Biochemist: The target is 4-oxalocrotonate tautomerase from Chelatococcus: MPIIEVKYAAAQGRRVARSDIAKAASALAADVLGKSPAVTAVVVEEVAAQNWFCGGRALAESGLASFWLSIRITEGTNTRAEMGDFVAATFSAMGSLLGPVHEESYVHVMEARGFAYGYGGRTQDERETGRRAGATA

The starting nanobody, numbered sequentially along the chain, is: QGQLVESGGGLVQPGGSLRLSCADAGSDFRLKLLAWYRQAPGKERELVARILFPSFTKYADFVKGRFTISRDNAKSTLYLQMNSLKPEDTAMYYCARLKGWHSDEADYWGQGTRVTVSA

Computed backbone of the complex, before any changes:
């Protein structure tokens, strides 16, 4: 159930397949946060290096890569340690894919309230209530 | 699933060094969560170090900075640099693919390479 958005600019001269970024994002969510790949969505958007500024300097000038990865997860389904590990692992992964990354590359783990977040037309609270009703007497 | 092959083990004196290698013939090496385990005679296998990406690693407490896990994605090879070796480091060393970062459970293992540290 997470949805992941990745905006990126690759390092000067680096070619990166968007599908590789999507595979890495899904693998990070699965391996670090325990999310199921079958219900993980990833949206990837390349941004031109001249339109991306870190510390007031365009990436086209520095030649560095950058990224902004946002993931939405249901509140209470991951620990602070897991989220911290996800931040670190994502930064390392993007450096491997995009080339040398600027330090101002961001990972945002957003906890969504289960009554206001869902997929397939159902909230996560609806899915959790159904699971509890089936498991609890 | 024996797609992982370890090498580089041997006999070394206390205080010596060895570098273990693990070649992976499978696909998607750069996305694999990999680890080194060891098993001394009569003991259970124990995690030595794990790596997901080049800068994302974790070590068992007994390593105390003596070992370094690394990977070369271009060569599909996992490494363990072992320095300041002690007799208690004597074991079979295995590379493995892990199920998750917060789990010690492996999906599959290599055949192992023997390290003996003795005077």
């Amino acid at each position: 159930m997470p949805i992941i958005e990745v905006k990126y600019a690759a390092a000067q001269g680096r070619r990166v397949a968007r599908s590789d970024i999507a595979k890495a994002a899904s693998a990070l969510a699965a391996d670090v946060l325990g999310k199921s790949p079958a219900v993980t969505a990833v949206v990837v958007e390349e941004v031109a290096a001249q339109n991306w500024f870190c510390g007031g300097r365009a990436l086209a000038e520095s030649g560095l890569a950058s990224f902004w990865l946002s993931i939405r997860i249901t509140e209470g389904t991951n620990t602070r340690a897991e989220m911290g590990d996800f931040v670190a692992a994502t930064f390392s992964a993007m450096g491997s894919l995009l080339g040398p990354v600027h330090e101002e590359s961001y990972v945002h783990v957003m906890e969504a309230r289960g009554f206001a977040y869902g997929y397939g037309g159902r909230t996560q609270d609806e899915r959790e209530t159904g699971r509890r009703a089936g498991a609890t007497a | 699933q024996g797609q992982l092959v370890e090498s580089g083990g041997g006999l070394v004196q206390p205080g010596g060094s060895l570098r273990l290698s693990c070649a992976d013939a499978g696909s998607d090496f750069r996305l694999k969560l990999l680890a080194w385990y060891r098993q001394a005679p009569g003991k259970e296998r124990e995690l030595v170090a794990r790596i997901l990406f080049p800068s994302f690693t974790k070590y068992a407490d007994f390593v105390k900075g003596r070992f370094t896990i690394s990977r070369d994605n271009a060569k599909s090879t996992l490494y363990l640099q072992m320095n300041s070796l002690k007799p208690e480091d004597t074991a079979m060393y295995y590379c493995a693919r892990l199920k998750g970062w917060h789990s010690d459970e492996a999906d599959y293992w290599g055949q192992g390479t023997r390290v003996t540290v003795s005077a």

Structural biologist: All structures and effects of edits here are computed predictions, not measurements.

Biochemist: Is L31K/P54H a gain-of-affinity pair?

Structural biologist: No, it reduces predicted affinity, so the starting design remains our template. Leu31 in CDR1 rests against target Lys23 and Ala24, while Pro54 in CDR2 grazes target Ser92 and Ser96. The variant has no reliable placement. Repulsion between lysines or a loosened loop could be responsible, but the edits can't be separated.

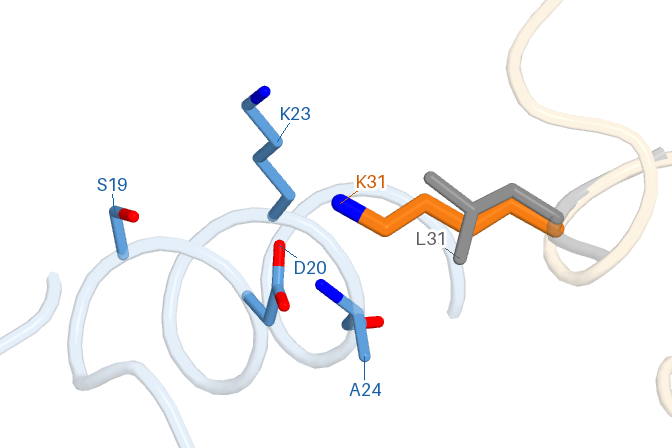
L31K overlaid on the earlier pose near target Asp20, Lys23 and Ala24, with the old side chain gray, the new orange and target residues blue. The close-ups each come from a single predicted structure, whose polar contacts are dashed; the description keeps to bonds found in a majority of the models.

Biochemist: Verdict on R30N?

Structural biologist: Beneficial in the prediction, and it becomes the template. Arg30 in CDR1 forms a salt bridge with target Asp20, whereas asparagine finds no lasting partner. Elsewhere, binder Arg97 gains a salt bridge to target Asp31, and binder Trp101 settles against target Asp85. Giving up one ion pair may let the nanobody seat better.

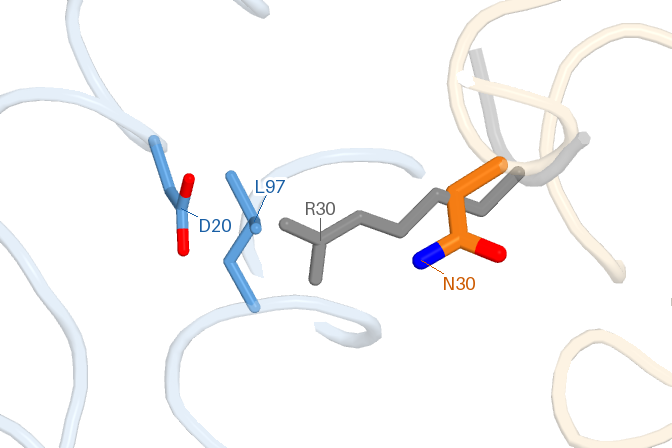
R30N beside target Asp20 and Leu97.

Biochemist: Characterise the binding outcome of S55R/F56K.

Structural biologist: Severely impaired predicted binding. In CDR2, Ser55 hydrogen-bonds to target Ser92, and Phe56 covers target Asp85, Ala88 and Ala89. With both edits, no dependable pose emerges. Two long, charged side chains probably suit this alanine-rich helix poorly, though either might be to blame.

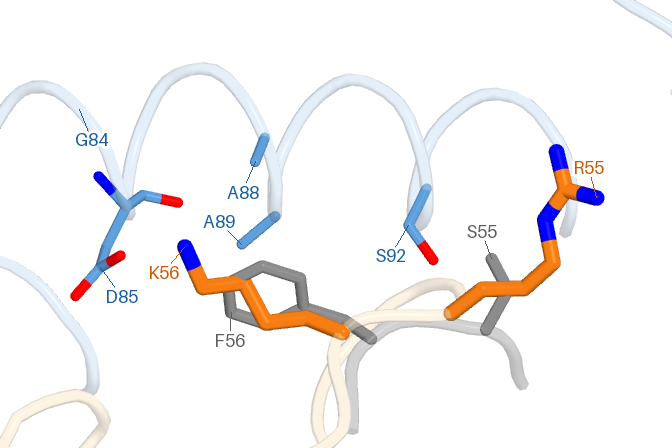
S55R/F56K overlaid on the earlier pose near target Asp85, Ala88, Ala89 and Ser92.

Biochemist: Does W101Y give better affinity than the template has?

Structural biologist: No, far poorer modelled affinity. Trp101 in CDR3 makes a backbone-to-backbone hydrogen bond with target Asp31 and leans on target Asp85. The tyrosine variant can't be placed with confidence. Tyrosine could make the same backbone bond, so the larger indole may be what positions the loop.

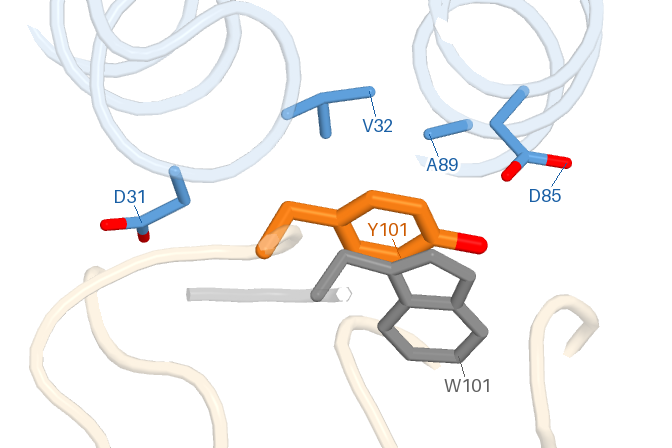
W101Y overlaid on the earlier pose near target Asp31, Val32 and Asp85.

Biochemist: I only have budget for variants that improve binding. Does L52F qualify?

Structural biologist: It qualifies; predicted binding goes up sharply. Leu52 in CDR2 only skims the target, whereas phenylalanine sits firmly against target Ala27, Leu28, Asp31 and Val32. The broad ring seems to fill a largely nonpolar patch. The template now carries R30N/L52F.

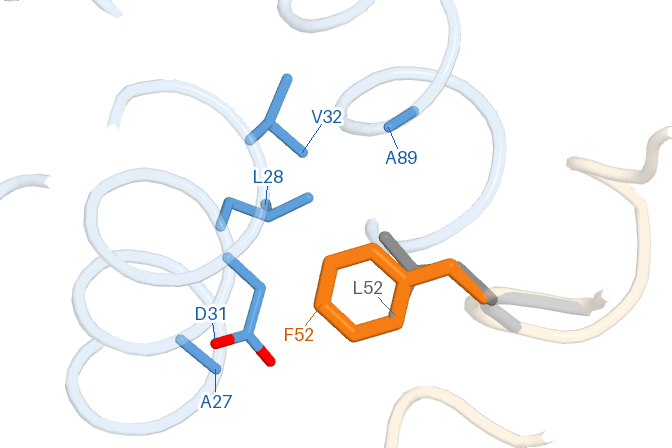
L52F beside target Ala27, Leu28, Asp31 and Val32.

Biochemist: Is F52L/H102R a gain in affinity?

Structural biologist: No, computed affinity falls. Binder position 52 returns to glancing contact. In CDR3, His102 touches target Glu82 and hydrogen-bonds to Asp85; arginine instead meets target Ala81 and forms a salt bridge with Asp85. Binder Trp101 picks up target Val32, but CDR2 loses contacts with target Ser92 and Asp85. Undoing L52F plausibly explains the decline, leaving arginine's own effect uncertain.

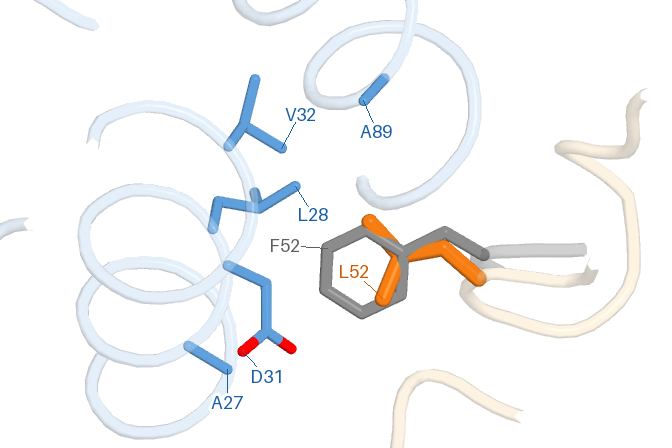
F52L beside target Ala27, Leu28, Asp31 and Val32.

Biochemist: Verdict on W101F?

Structural biologist: Strongly detrimental, as modelled. Tryptophan's contacts with target Asp31 and Asp85 give way to an uncertain pose. Both smaller aromatics fare badly, which points to the missing indole rather than tyrosine's hydroxyl.

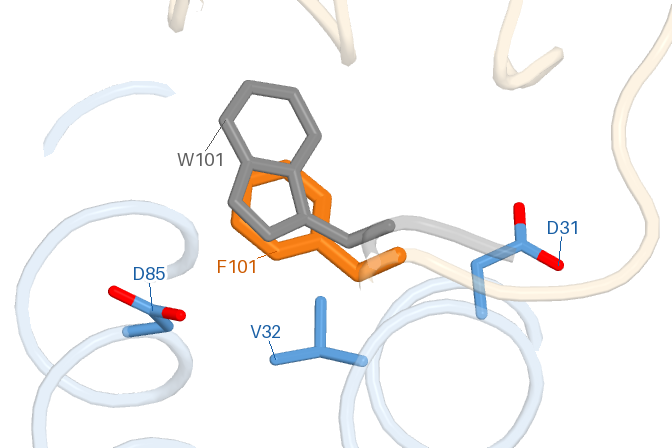
W101F beside target Asp31, Val32 and Asp85.

Biochemist: Characterise the outcome of F56K alone.

Structural biologist: Greatly impaired predicted binding. Binder Phe56 lies across target Asp85, Ala88 and Ala89, with its backbone bonded to Ser92. Lysine yields no trustworthy pose, despite the nearby aspartate. This edit is damaging even without S55R, probably because the alanines favor a flat, nonpolar cover.

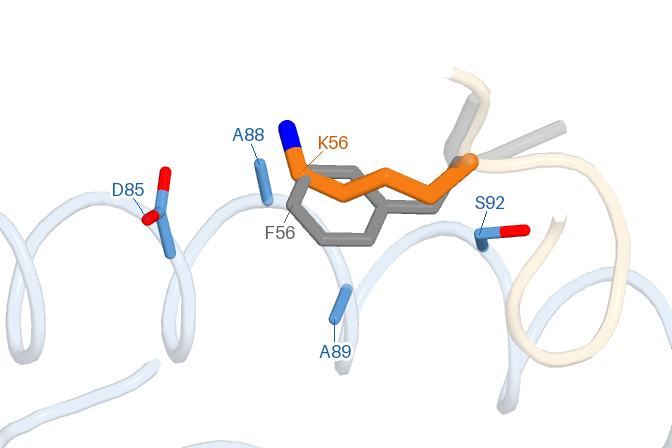
F56K overlaid on the earlier pose near target Asp85, Ala88, Ala89 and Ser92.

Biochemist: Does F52T beat the template's affinity?

Structural biologist: No, expected affinity is much poorer, and the placement is unresolved. Short, polar threonine probably can't span target Ala27, Leu28, Asp31 and Val32 as the ring does.

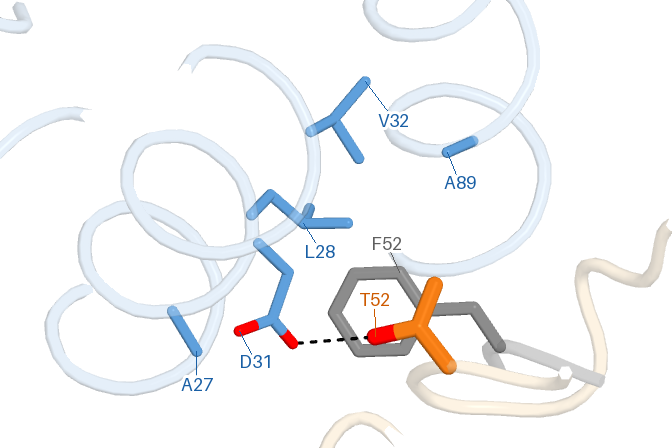
F52T beside target Ala27, Leu28, Asp31 and Val32.

Biochemist: Does F52R earn a place in my budget?

Structural biologist: It doesn't; predicted binding drops steeply. Arginine could in principle pair with target Asp31, but no convincing complex appears. Replacing the ring with a charge beside target Leu28 and Val32 is likely too costly.

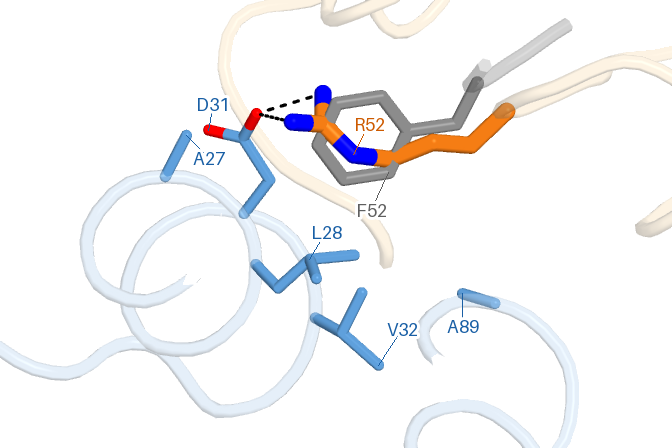
F52R beside target Leu28, Asp31 and Val32.

Biochemist: Is K99R a gain-of-affinity edit?

Structural biologist: No, modelled affinity is essentially unchanged, so the template keeps Lys99. Either side chain at this CDR3 position merely brushes target Asp31, and the charge stays the same.

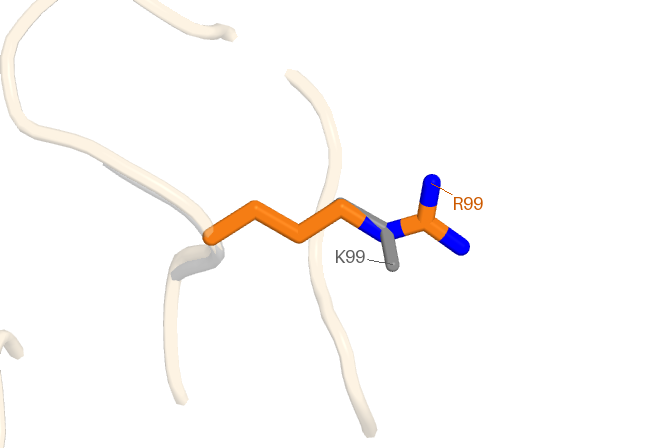
K99R, with no target residue near enough to draw.

Biochemist: Verdict on F53W?

Structural biologist: Highly detrimental in the prediction. Phe53 in CDR2 nestles against target Ala24, Leu28, Ser92 and Ala93, bridging two helices. Tryptophan keeps both alanines but trades Leu28 and Ser92 for target Ser96 and Leu97. It may be too bulky for the original seat, though the contacts alone don't explain so large a loss.

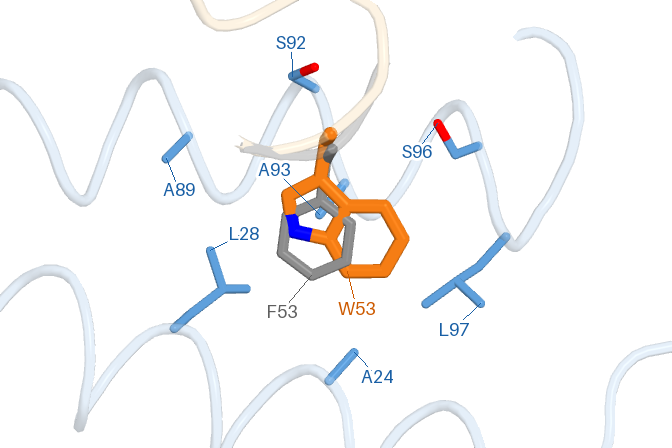
F53W beside target Ala24, Leu28, Ala93, Ser96 and Leu97.

Biochemist: How would you characterise F53S?

Structural biologist: Badly impaired predicted binding, with no settled pose. Serine presumably leaves the space between target Leu28 and Ala93 empty. Together with tryptophan, that suggests a site sized for phenylalanine.

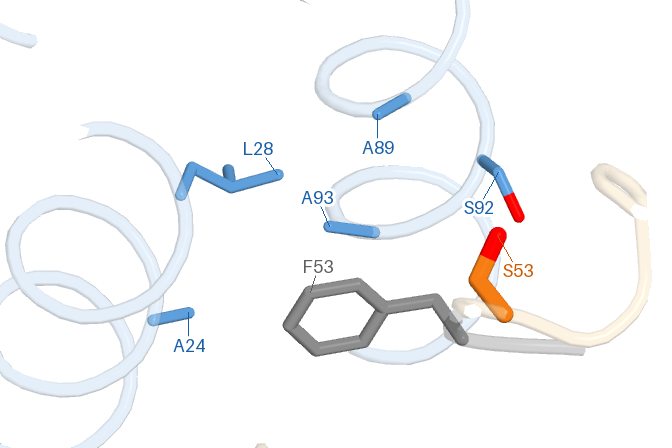
F53S overlaid on the earlier pose near target Ala24, Leu28, Ser92 and Ala93.

Biochemist: Does F52V offer better affinity than the template?

Structural biologist: No, far poorer computed affinity, and the pose is unreliable. Valine is nonpolar but probably too short to cover target Ala27, Leu28 and Val32. Hydrophobicity alone seems insufficient.

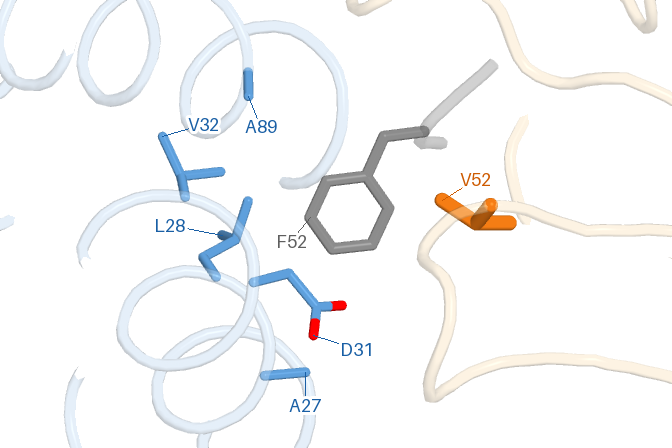
F52V beside target Ala27, Leu28, Asp31 and Val32.

Biochemist: Would F52Y qualify for my budget?

Structural biologist: It wouldn't; predicted binding goes down markedly. Tyrosine still contacts target Leu28, Asp31 and Val32, and adds hydrogen bonds to Asp31 and the backbone of target Ala27. However, binder Arg97 loses its salt bridge to Asp31, and binder Phe53 loses target Ala24. The hydroxyl may compete for the aspartate and shift the loop, costing more than its bonds return.

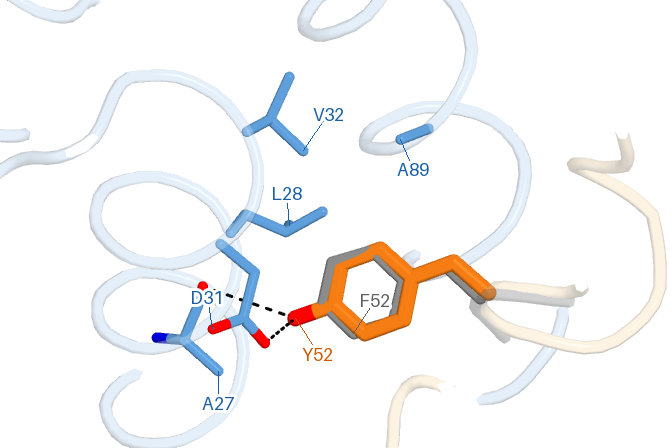
F52Y beside target Ala27, Leu28, Asp31 and Val32.

Biochemist: Is N30W/T57I a gain-of-affinity pair?

Structural biologist: Yes, predicted affinity improves, and both edits join the template. Where binder Asn30 has no stable partner, tryptophan lies against target Asp20, Lys23, Ala24 and Leu97. Neither threonine nor isoleucine at CDR2 position 57 consistently reaches the target. The new packing is a plausible cause, but neither edit is tested alone.

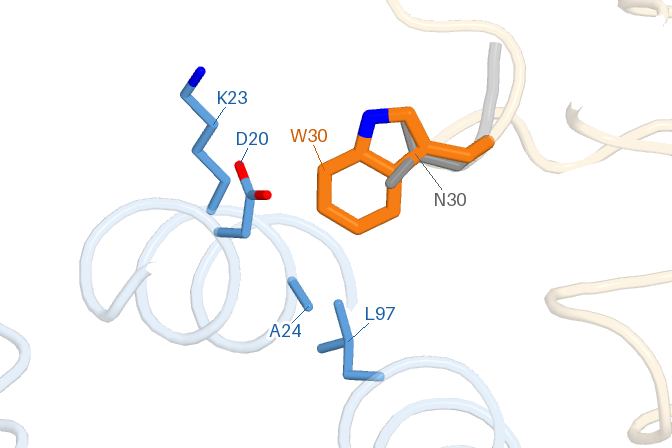
N30W beside target Asp20, Lys23, Ala24 and Leu97.

Biochemist: Which design is best overall?

Structural biologist: The one carrying R30W/L52F/T57I relative to the start, with a confidently modelled interface and far better predicted binding: QGQLVESGGGLVQPGGSLRLSCADAGSDFWLKLLAWYRQAPGKERELVARIFFPSFIKYADFVKGRFTISRDNAKSTLYLQMNSLKPEDTAMYYCARLKGWHSDEADYWGQGTRVTVSA

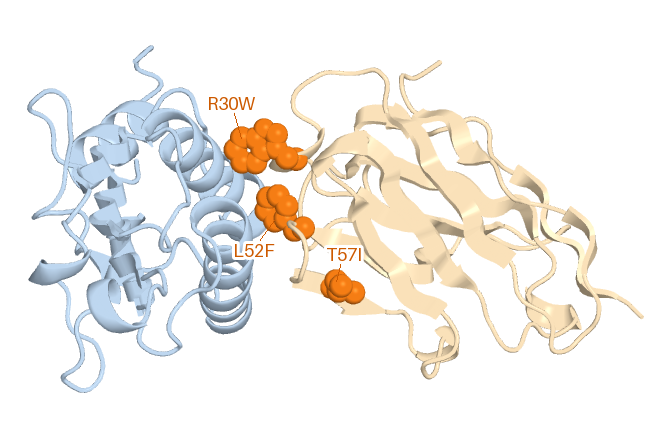
The final complex, with the target pale blue, the binder pale orange and side chains that differ from the start as orange spheres.

Biochemist: What does this target want from a binder?

Structural biologist: The predictions favor closely fitted aromatics against its alanine-rich helices. In CDR2, that means Phe52 over target Leu28 and Val32, Phe53 between target Ala24 and Ala93, and Phe56 over target Ala88 and Ala89. In CDR3, they favor Trp101, with binder Arg97 and His102 making polar links to target Asp31 and Asp85. In CDR1, Trp30 and Leu31 cover target Lys23 and Ala24, though the evidence there comes from paired edits.

They disfavor charge at binder positions 52 and 56, smaller side chains at 52, 53 and 101, a hydroxyl on Phe52 and a larger ring at 53. An extra salt bridge or hydrogen bond is not expected to help if it disturbs the surrounding fit.